# An antibody Fv on a basic surface of Q0ATU2

The surface that the antibody covered on the target protein, UniProt Q0ATU2, was rich in positive charge. It comprised a short strand and its adjoining loop, a helix bearing several lysines, and other loops including the C-terminal tail.

Target sequence: MLDKKARIRTSREYRNVFEKGKRLSGRFLIIYYVENALDNNRFGFITNKKIGMAVIRNRIKRQLRAIVREYQGQVKNKHDIVLVARAGIGKSSFEGMEKDYIAIMKKAGLFARNANKID

Starting heavy and light variable domains: VH: QVQLVQSGAEVKKPGASVKVSCKASGYTFTSYDINWVRQATGQGLEWMGWMNPDTGDTGYAQKFQGRVTMTRNTSISTAYMELSSLRSEDTAVYYCARDLGYDSGEFYFDYWGQGTTVTVSS VL: QSVLTQPPSVSAAPGQKVTISCSGSSSNIGSNYVSWYQQLPGTAPKLLIYDNNKRPSGIPDRFSGSKSGTSATLGITGLQTGDEADYYCGTWDSSLSAGYVFGGGTKLTVL

Co-folded model of the target and the binder:
Amino acid sequence: MLDKKARIRTSREYRNVFEKGKRLSGRFLIIYYVENALDNNRFGFITNKKIGMAVIRNRIKRQLRAIVREYQGQVKNKHDIVLVARAGIGKSSFEGMEKDYIAIMKKAGLFARNANKID
Amino acid sequence: QVQLVQSGAEVKKPGASVKVSCKASGYTFTSYDINWVRQATGQGLEWMGWMNPDTGDTGYAQKFQGRVTMTRNTSISTAYMELSSLRSEDTAVYYCARDLGYDSGEFYFDYWGQGTTVTVSS
Amino acid sequence: QSVLTQPPSVSAAPGQKVTISCSGSSSNIGSNYVSWYQQLPGTAPKLLIYDNNKRPSGIPDRFSGSKSGTSATLGITGLQTGDEADYYCGTWDSSLSAGYVFGGGTKLTVL
């Protein structure tokens, strides 16, 4: 689970990332990211209603939170990062989402060290 | 079956630009990034950048920032690399290559184009 | 000035084995999986090893890869004259500007 300090919580915080941040897309995910003025990273998660029913959207959010938690120690500090699920994500596996996340985070330059799975 | 076929050799003068094409076949073009790699005569491989053909997103090596533009035309499954303000040091073979990062979370290039020789001479 | 350091050349007789080293840092080899590419004279590079030690279909098992710490090694056994080529390691680098990096290349001569 992500610490409360590691969560994007307010509409203003989300809006700042979308308006001021950079954007990169993978196969299943889009990330928006911007430097923050904190000592830590914050993560936000968005699933659009086009992805499916609330049960499906909530499952995807839980899976994405688990992926982010697994790799959060490798993420460069001082970033606000919003993960947006793409329409095709409902057909992906957990492993497929995980590989997509790793790829786009590397391409965004957001992984600092040991970008492989934590053993 | 996967094939990347590049445009033919180019001879350019210093200060000009060159645009190399890379036509993909045998897979879904928008599913994988295209990278560009160059190699000067008798030298090693030099990575230039990646381009996402689905979105047009790019990431360029710092050395080429401001001089390189990577684009695509998805209707003909073709990637492009344009290098401007050419100098003699840009004389090289330019390769396109497909990366499998989205499948694996690691980057490597499983298929390469045949290469395009660009000669910059006065 | 390659980020990954390889010996400029290696040589051995047919039937023997060689190893080719690739030395990097914590931001590249230490944090990412390593791939190896073979470039036969006058041709484009070809993927030889991915994910440190895996072979694509069609690559014989006399080619092997390994990684330890910030170093990677390509092993070639049962050397053939057709193995004469340039060999490059490659990996992602997460330092300064994130991007892909290659070693300087190793010329293998089979004598």

Residues are numbered sequentially along each chain, not by an antibody scheme, and binder residues are labelled heavy or light. All structures and outcomes came from computational predictions of the interface, not from measurement. Each mutant was built on the best design so far, the incumbent, and compared with it.

## 1. Heavy positions 55 and 57

When heavy threonine 55 was changed to serine and heavy aspartate 57 to histidine, the antibody was predicted to bind slightly worse. Heavy Asp57 had rested against target Leu24 and hydrogen-bonded to the backbone of target Ser25. Histidine lay against target Arg23 and Leu24 but lacked that bond, a plausible source of the loss. Heavy position 55 also gave up a faint contact with target Arg23. Neither mutation was kept.

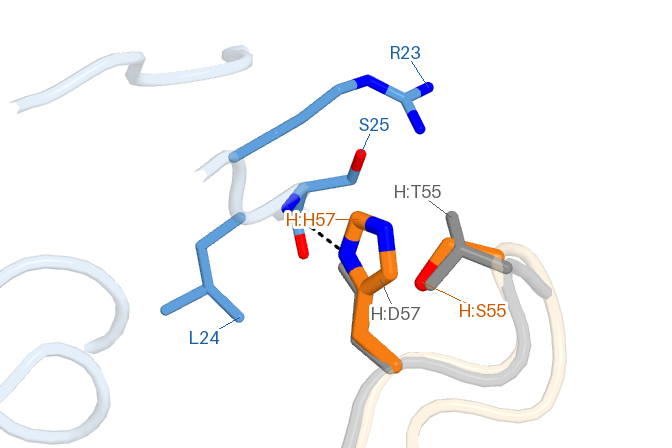
Heavy aspartate 57 to histidine and threonine 55 to serine, with old side chains gray, new ones orange, and target Arg23, Leu24 and Ser25 blue. Dashes in these pictures mark polar contacts in a single prediction; the text counts only contacts that most of the models share.

## 2. Heavy position 104 and light position 92

Under the mutations heavy serine 104 to glutamate and light tryptophan 92 to aspartate, predicted binding was far worse. Heavy Ser104 had only grazed target Lys99, whereas light Trp92 had lain against target Lys106 and Lys107 and hydrogen-bonded to the backbone of the former. The mutant could not be placed reliably on the target and was discarded. Loss of the indole seemed the likelier cause, although it was not tested alone.

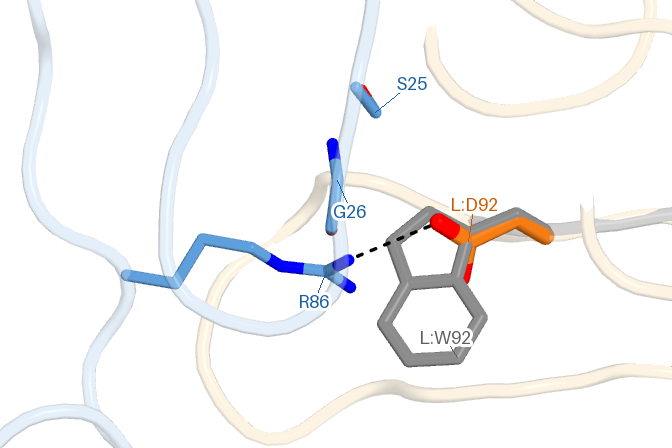
Light tryptophan 92 to aspartate, with the old binder overlaid on the new pose and target Ser25, Gly26 and Arg86 drawn.

## 3. Heavy position 50 and light position 98

The modelled grip of the mutant carrying heavy tryptophan 50 to tyrosine and light alanine 98 to threonine loosened greatly. Heavy Trp50 had spanned target Leu24 and Lys107, while light Ala98 had brushed target Lys106 and Gly109. A smaller ring may have failed to bridge the strand and helix, or threonine may have crowded its neighbours, but the new pose was too uncertain to tell. The starting design remained the incumbent.

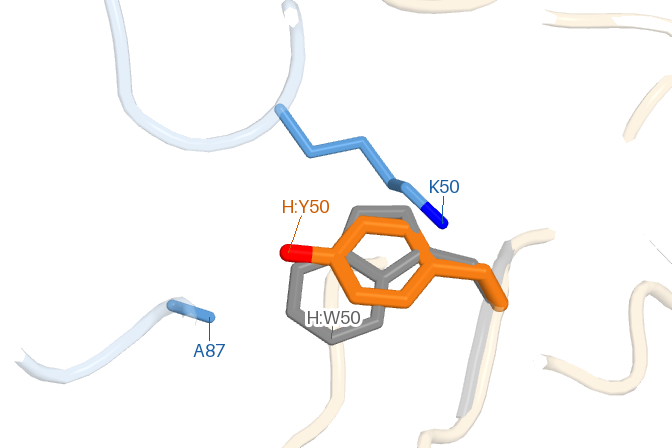
Heavy tryptophan 50 to tyrosine, with the old binder overlaid on the new pose and target Lys50 and Ala87 drawn.

## 4. Heavy positions 55 and 104

When heavy threonine 55 was changed to serine and heavy serine 104 to tyrosine, the antibody was predicted to bind about equally well. Both sites stayed peripheral, the first skimming target Arg23 and Ser25 and the second target Lys99. The added ring apparently found little to rest on, and neither mutation was retained.

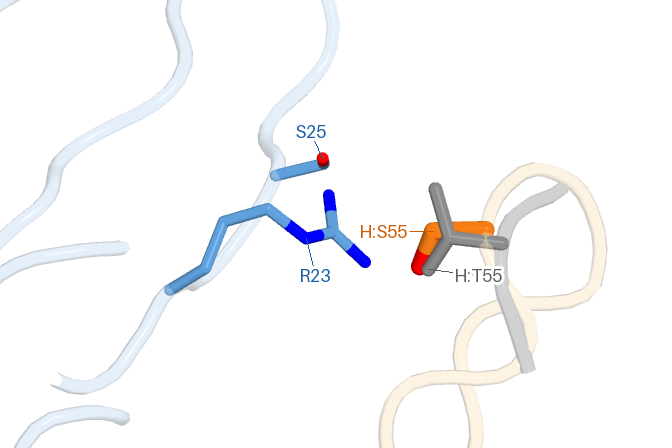
Heavy threonine 55 to serine beside target Arg23 and Ser25.

## 5. Heavy positions 30 and 55

Under heavy threonine 30 to glutamate and heavy threonine 55 to serine, predicted binding was better, and this mutant became the incumbent. The contacts did not explain the gain: heavy position 30 had no stable partner before or after, and heavy Ser55 skimmed target Arg23 and Ser25 as threonine had. Extra negative charge might have suited the basic surface at a distance, but neither mutation was isolated.

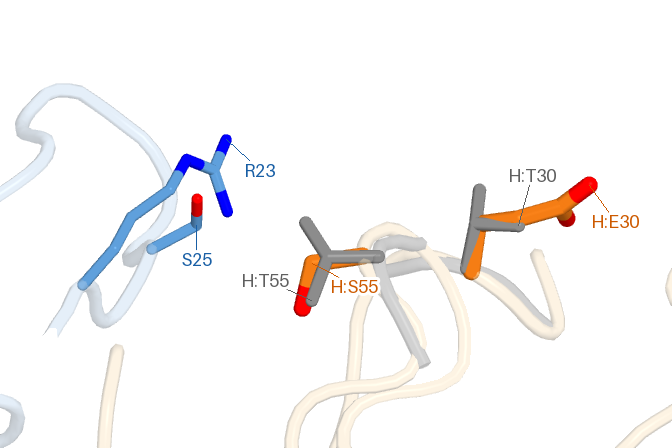
Heavy threonine 55 to serine and threonine 30 to glutamate, with target Arg23 and Ser25.

## 6. Heavy positions 30 and 59

With heavy glutamate 30 changed back to threonine and heavy glycine 59 to threonine, the computed grip loosened slightly. Heavy position 30 still had no lasting contact, and heavy Thr59 just reached target Lys107. Either the lost charge or the new bulk near that lysine could have carried a small cost. The incumbent stood.

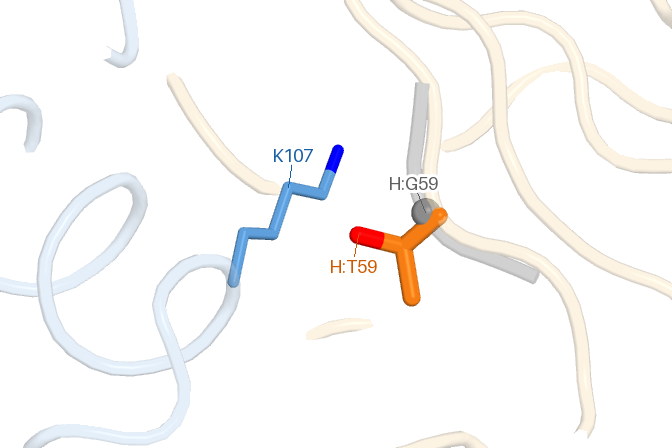
Heavy glycine 59 to threonine beside target Lys107.

## 7. Heavy positions 30 and 32

When heavy glutamate 30 was changed to threonine and heavy tyrosine 32 to tryptophan, the antibody was predicted to bind worse. Tryptophan pressed against target Arg27, which tyrosine had merely brushed, but the hydrogen bond from the backbone of heavy Ser31 to that arginine disappeared. Elsewhere, light Ser31 gained packing against target Asn114 and a hydrogen bond to its backbone. The larger ring may have disturbed a polar contact worth more than these additions. The mutant was set aside.

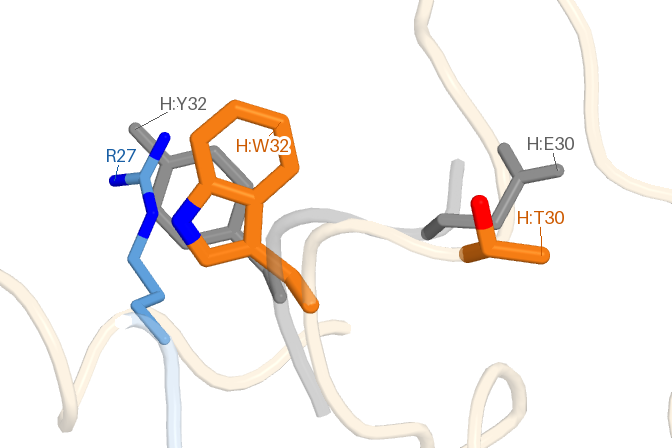
Heavy tyrosine 32 to tryptophan and glutamate 30 to threonine, with target Arg27.

## 8. Heavy positions 30 and 100

Under heavy glutamate 30 to threonine and heavy leucine 100 to glutamine, predicted binding was essentially unaffected, and the incumbent stayed. Neither site engaged the target consistently, before or after. Light Ser31 again picked up its contacts with target Asn114, without evident net benefit. The result suggested that heavy Glu30 was dispensable, at least in this combination.

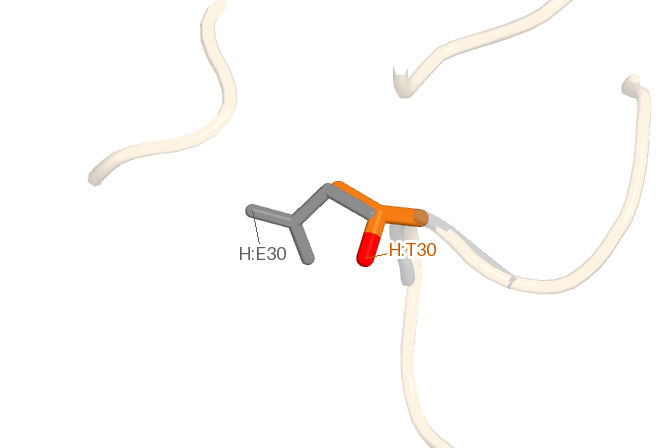
Heavy glutamate 30 to threonine, with no target residue near enough to draw.

## 9. Heavy positions 30 and 52

The modelled grip of the mutant carrying heavy glutamate 30 to threonine and heavy asparagine 52 to histidine loosened sharply. Heavy Asn52 had hydrogen-bonded to the backbone of target Ser25, and the mutant yielded no trustworthy pose. Because the same reversion had been tolerated in mutant 8, histidine was the probable cause, its ring perhaps unable to fit where the compact amide had met the strand. Both mutations were dropped.

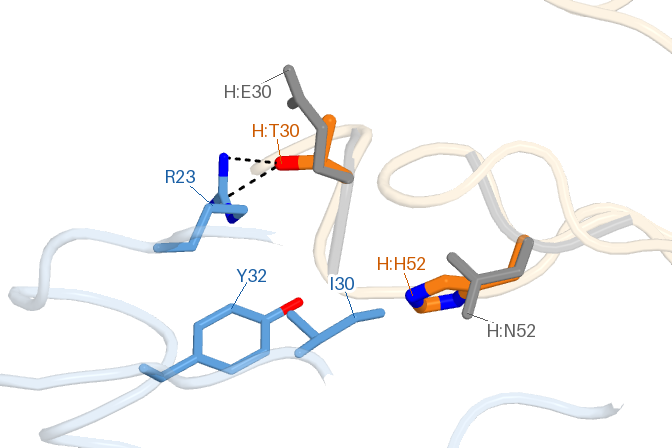
Heavy asparagine 52 to histidine and glutamate 30 to threonine, with the old binder overlaid on the new pose and target Arg23, Ile30 and Tyr32 drawn.

## 10. Heavy positions 30, 100 and 108 and light position 31

This mutant combined heavy glutamate 30 to threonine, heavy leucine 100 to serine, heavy tyrosine 108 to phenylalanine and light serine 31 to alanine. With these made, the antibody was predicted to bind slightly better. None of the heavy sites held a stable target contact in either form. Light Ala31 settled against target Arg113, which serine had only grazed, possibly because a methyl group suited the aliphatic stem of arginine. The credit could not be apportioned, and all four mutations passed into the new incumbent alongside heavy Ser55.

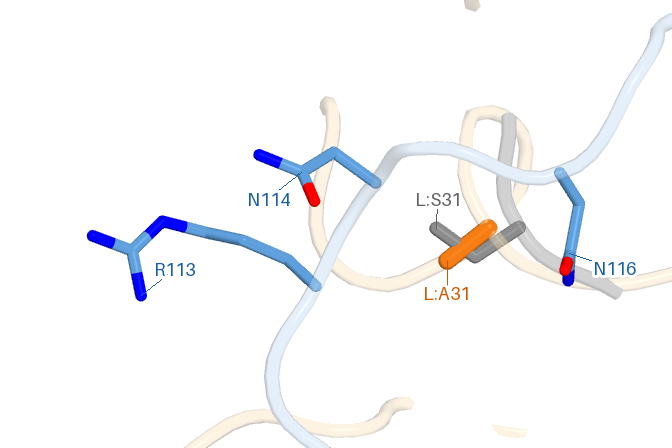
Light serine 31 to alanine beside target Arg113, Asn114 and Asn116.

## 11. Heavy position 106 and light position 32

Under heavy glutamate 106 to threonine and light asparagine 32 to aspartate, predicted binding was better. Target Lys106 had formed a salt bridge with heavy Glu106 and a hydrogen bond with light Asn32. Now light Asp32 supplied the salt bridge, and heavy Thr106 made only glancing contact with the lysine. The countercharge had thus moved between chains with no change in net charge. A shorter, less flexible acid may have held the lysine in a better position, although the mutations were tested only together. Both were carried forward.

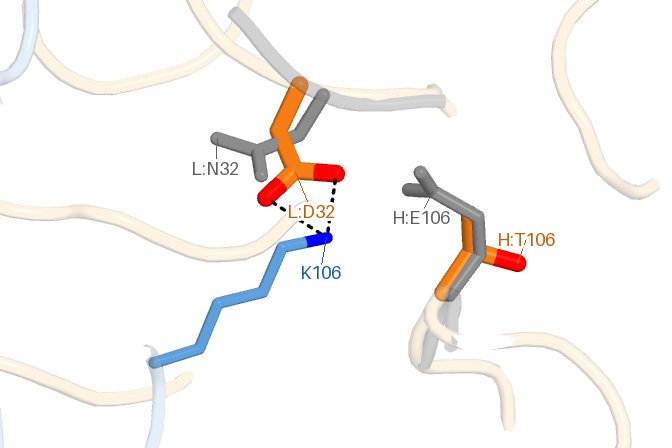
Light asparagine 32 to aspartate and heavy glutamate 106 to threonine around target Lys106.

## 12. Heavy positions 100 and 108

With heavy serine 100 changed to valine and heavy phenylalanine 108 to tyrosine, the computed grip loosened slightly. Neither position had a persistent partner on the target in either design, so the contacts offered no explanation. An indirect effect on the third heavy-chain loop was possible. The incumbent was retained.

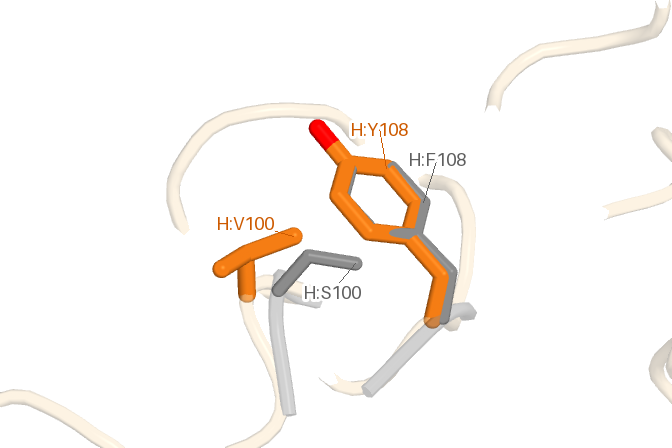
Heavy serine 100 to valine and phenylalanine 108 to tyrosine, with no target residue near enough to draw.

## 13. Light position 94

When light serine 94 alone was changed to tyrosine, the antibody was predicted to bind far worse. The serine had lightly touched target Lys76, Phe111, Ala112 and Arg113. The mutant had no dependable placement and was rejected. Those faint contacts may have marked a confined space, with room for serine but not for an aromatic ring.

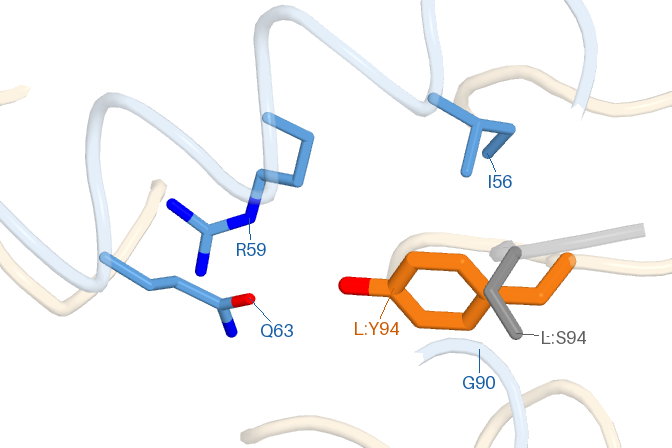
Light serine 94 to tyrosine, with the old binder overlaid on the new pose and target Ile56, Arg59, Gln63 and Gly90 drawn.

## 14. Heavy positions 100 and 108 and light position 31

Under heavy serine 100 to valine, heavy phenylalanine 108 to tyrosine and light alanine 31 to tyrosine, predicted binding was about the same. The heavy sites again made no lasting contact. Light Ala31 only brushed target Arg113 and Ala115 in the incumbent, whereas tyrosine lay along target Ala112, Arg113 and Asn114. Comparison with mutant 12 suggested that this packing offset the small cost of the heavy mutations, but the incumbent was not displaced.

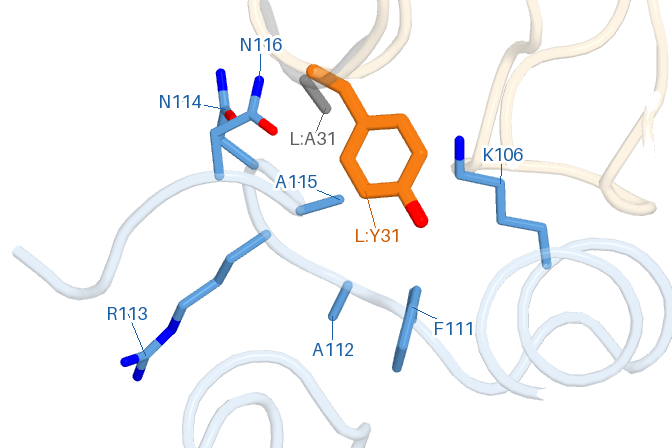
Light alanine 31 to tyrosine, with target Lys106 and the stretch from Phe111 to Asn116.

## What the surface asked of a binder

The best design was mutant 11, predicted to bind far better than the start and modelled with a confident interface. It differed from the start by heavy Ser55, Ser100, Thr106 and Phe108, and light Ala31 and Asp32.

Final sequence: VH: QVQLVQSGAEVKKPGASVKVSCKASGYTFTSYDINWVRQATGQGLEWMGWMNPDSGDTGYAQKFQGRVTMTRNTSISTAYMELSSLRSEDTAVYYCARDSGYDSGTFFFDYWGQGTTVTVSS VL: QSVLTQPPSVSAAPGQKVTISCSGSSSNIGADYVSWYQQLPGTAPKLLIYDNNKRPSGIPDRFSGSKSGTSATLGITGLQTGDEADYYCGTWDSSLSAGYVFGGGTKLTVL

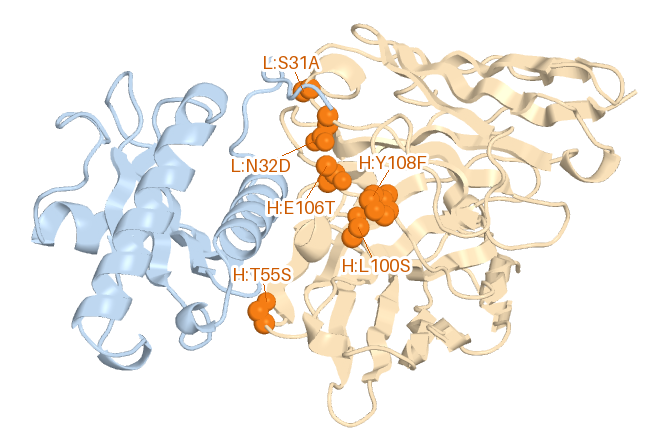
The whole final complex, with the target pale blue, the binder pale orange and side chains that differ from the start as orange spheres.

The predictions favored aspartates placed directly against the target's basic residues. Heavy Asp33 and Asp99 paired with target Lys107, heavy Asp54 with target Arg86, heavy Asp57 with target Arg23, heavy Asp103 with target Arg27, and light Asp32 with target Lys106. Aromatic rings supplied much of the packing: heavy Trp50, Tyr102 and Phe107 and light Trp92 covered the target's helix and the neighbouring strand and loop. Many of these positions were never varied, so their roles rested on modelled contacts alone.

Along the strand, the predictions favored compact polar side chains, heavy Asn52 and Asp57, that could hydrogen-bond to the backbone of target Ser25. They disfavored mutants with histidine at either site, with a smaller residue in place of heavy Trp50 or light Trp92, or with tryptophan at heavy position 32, although each of these came with a second mutation. Near the target's tail, tolerance of bulk depended on the site: light position 31 accommodated tyrosine, whereas at light position 94 the predictions strongly favored the small serine over it.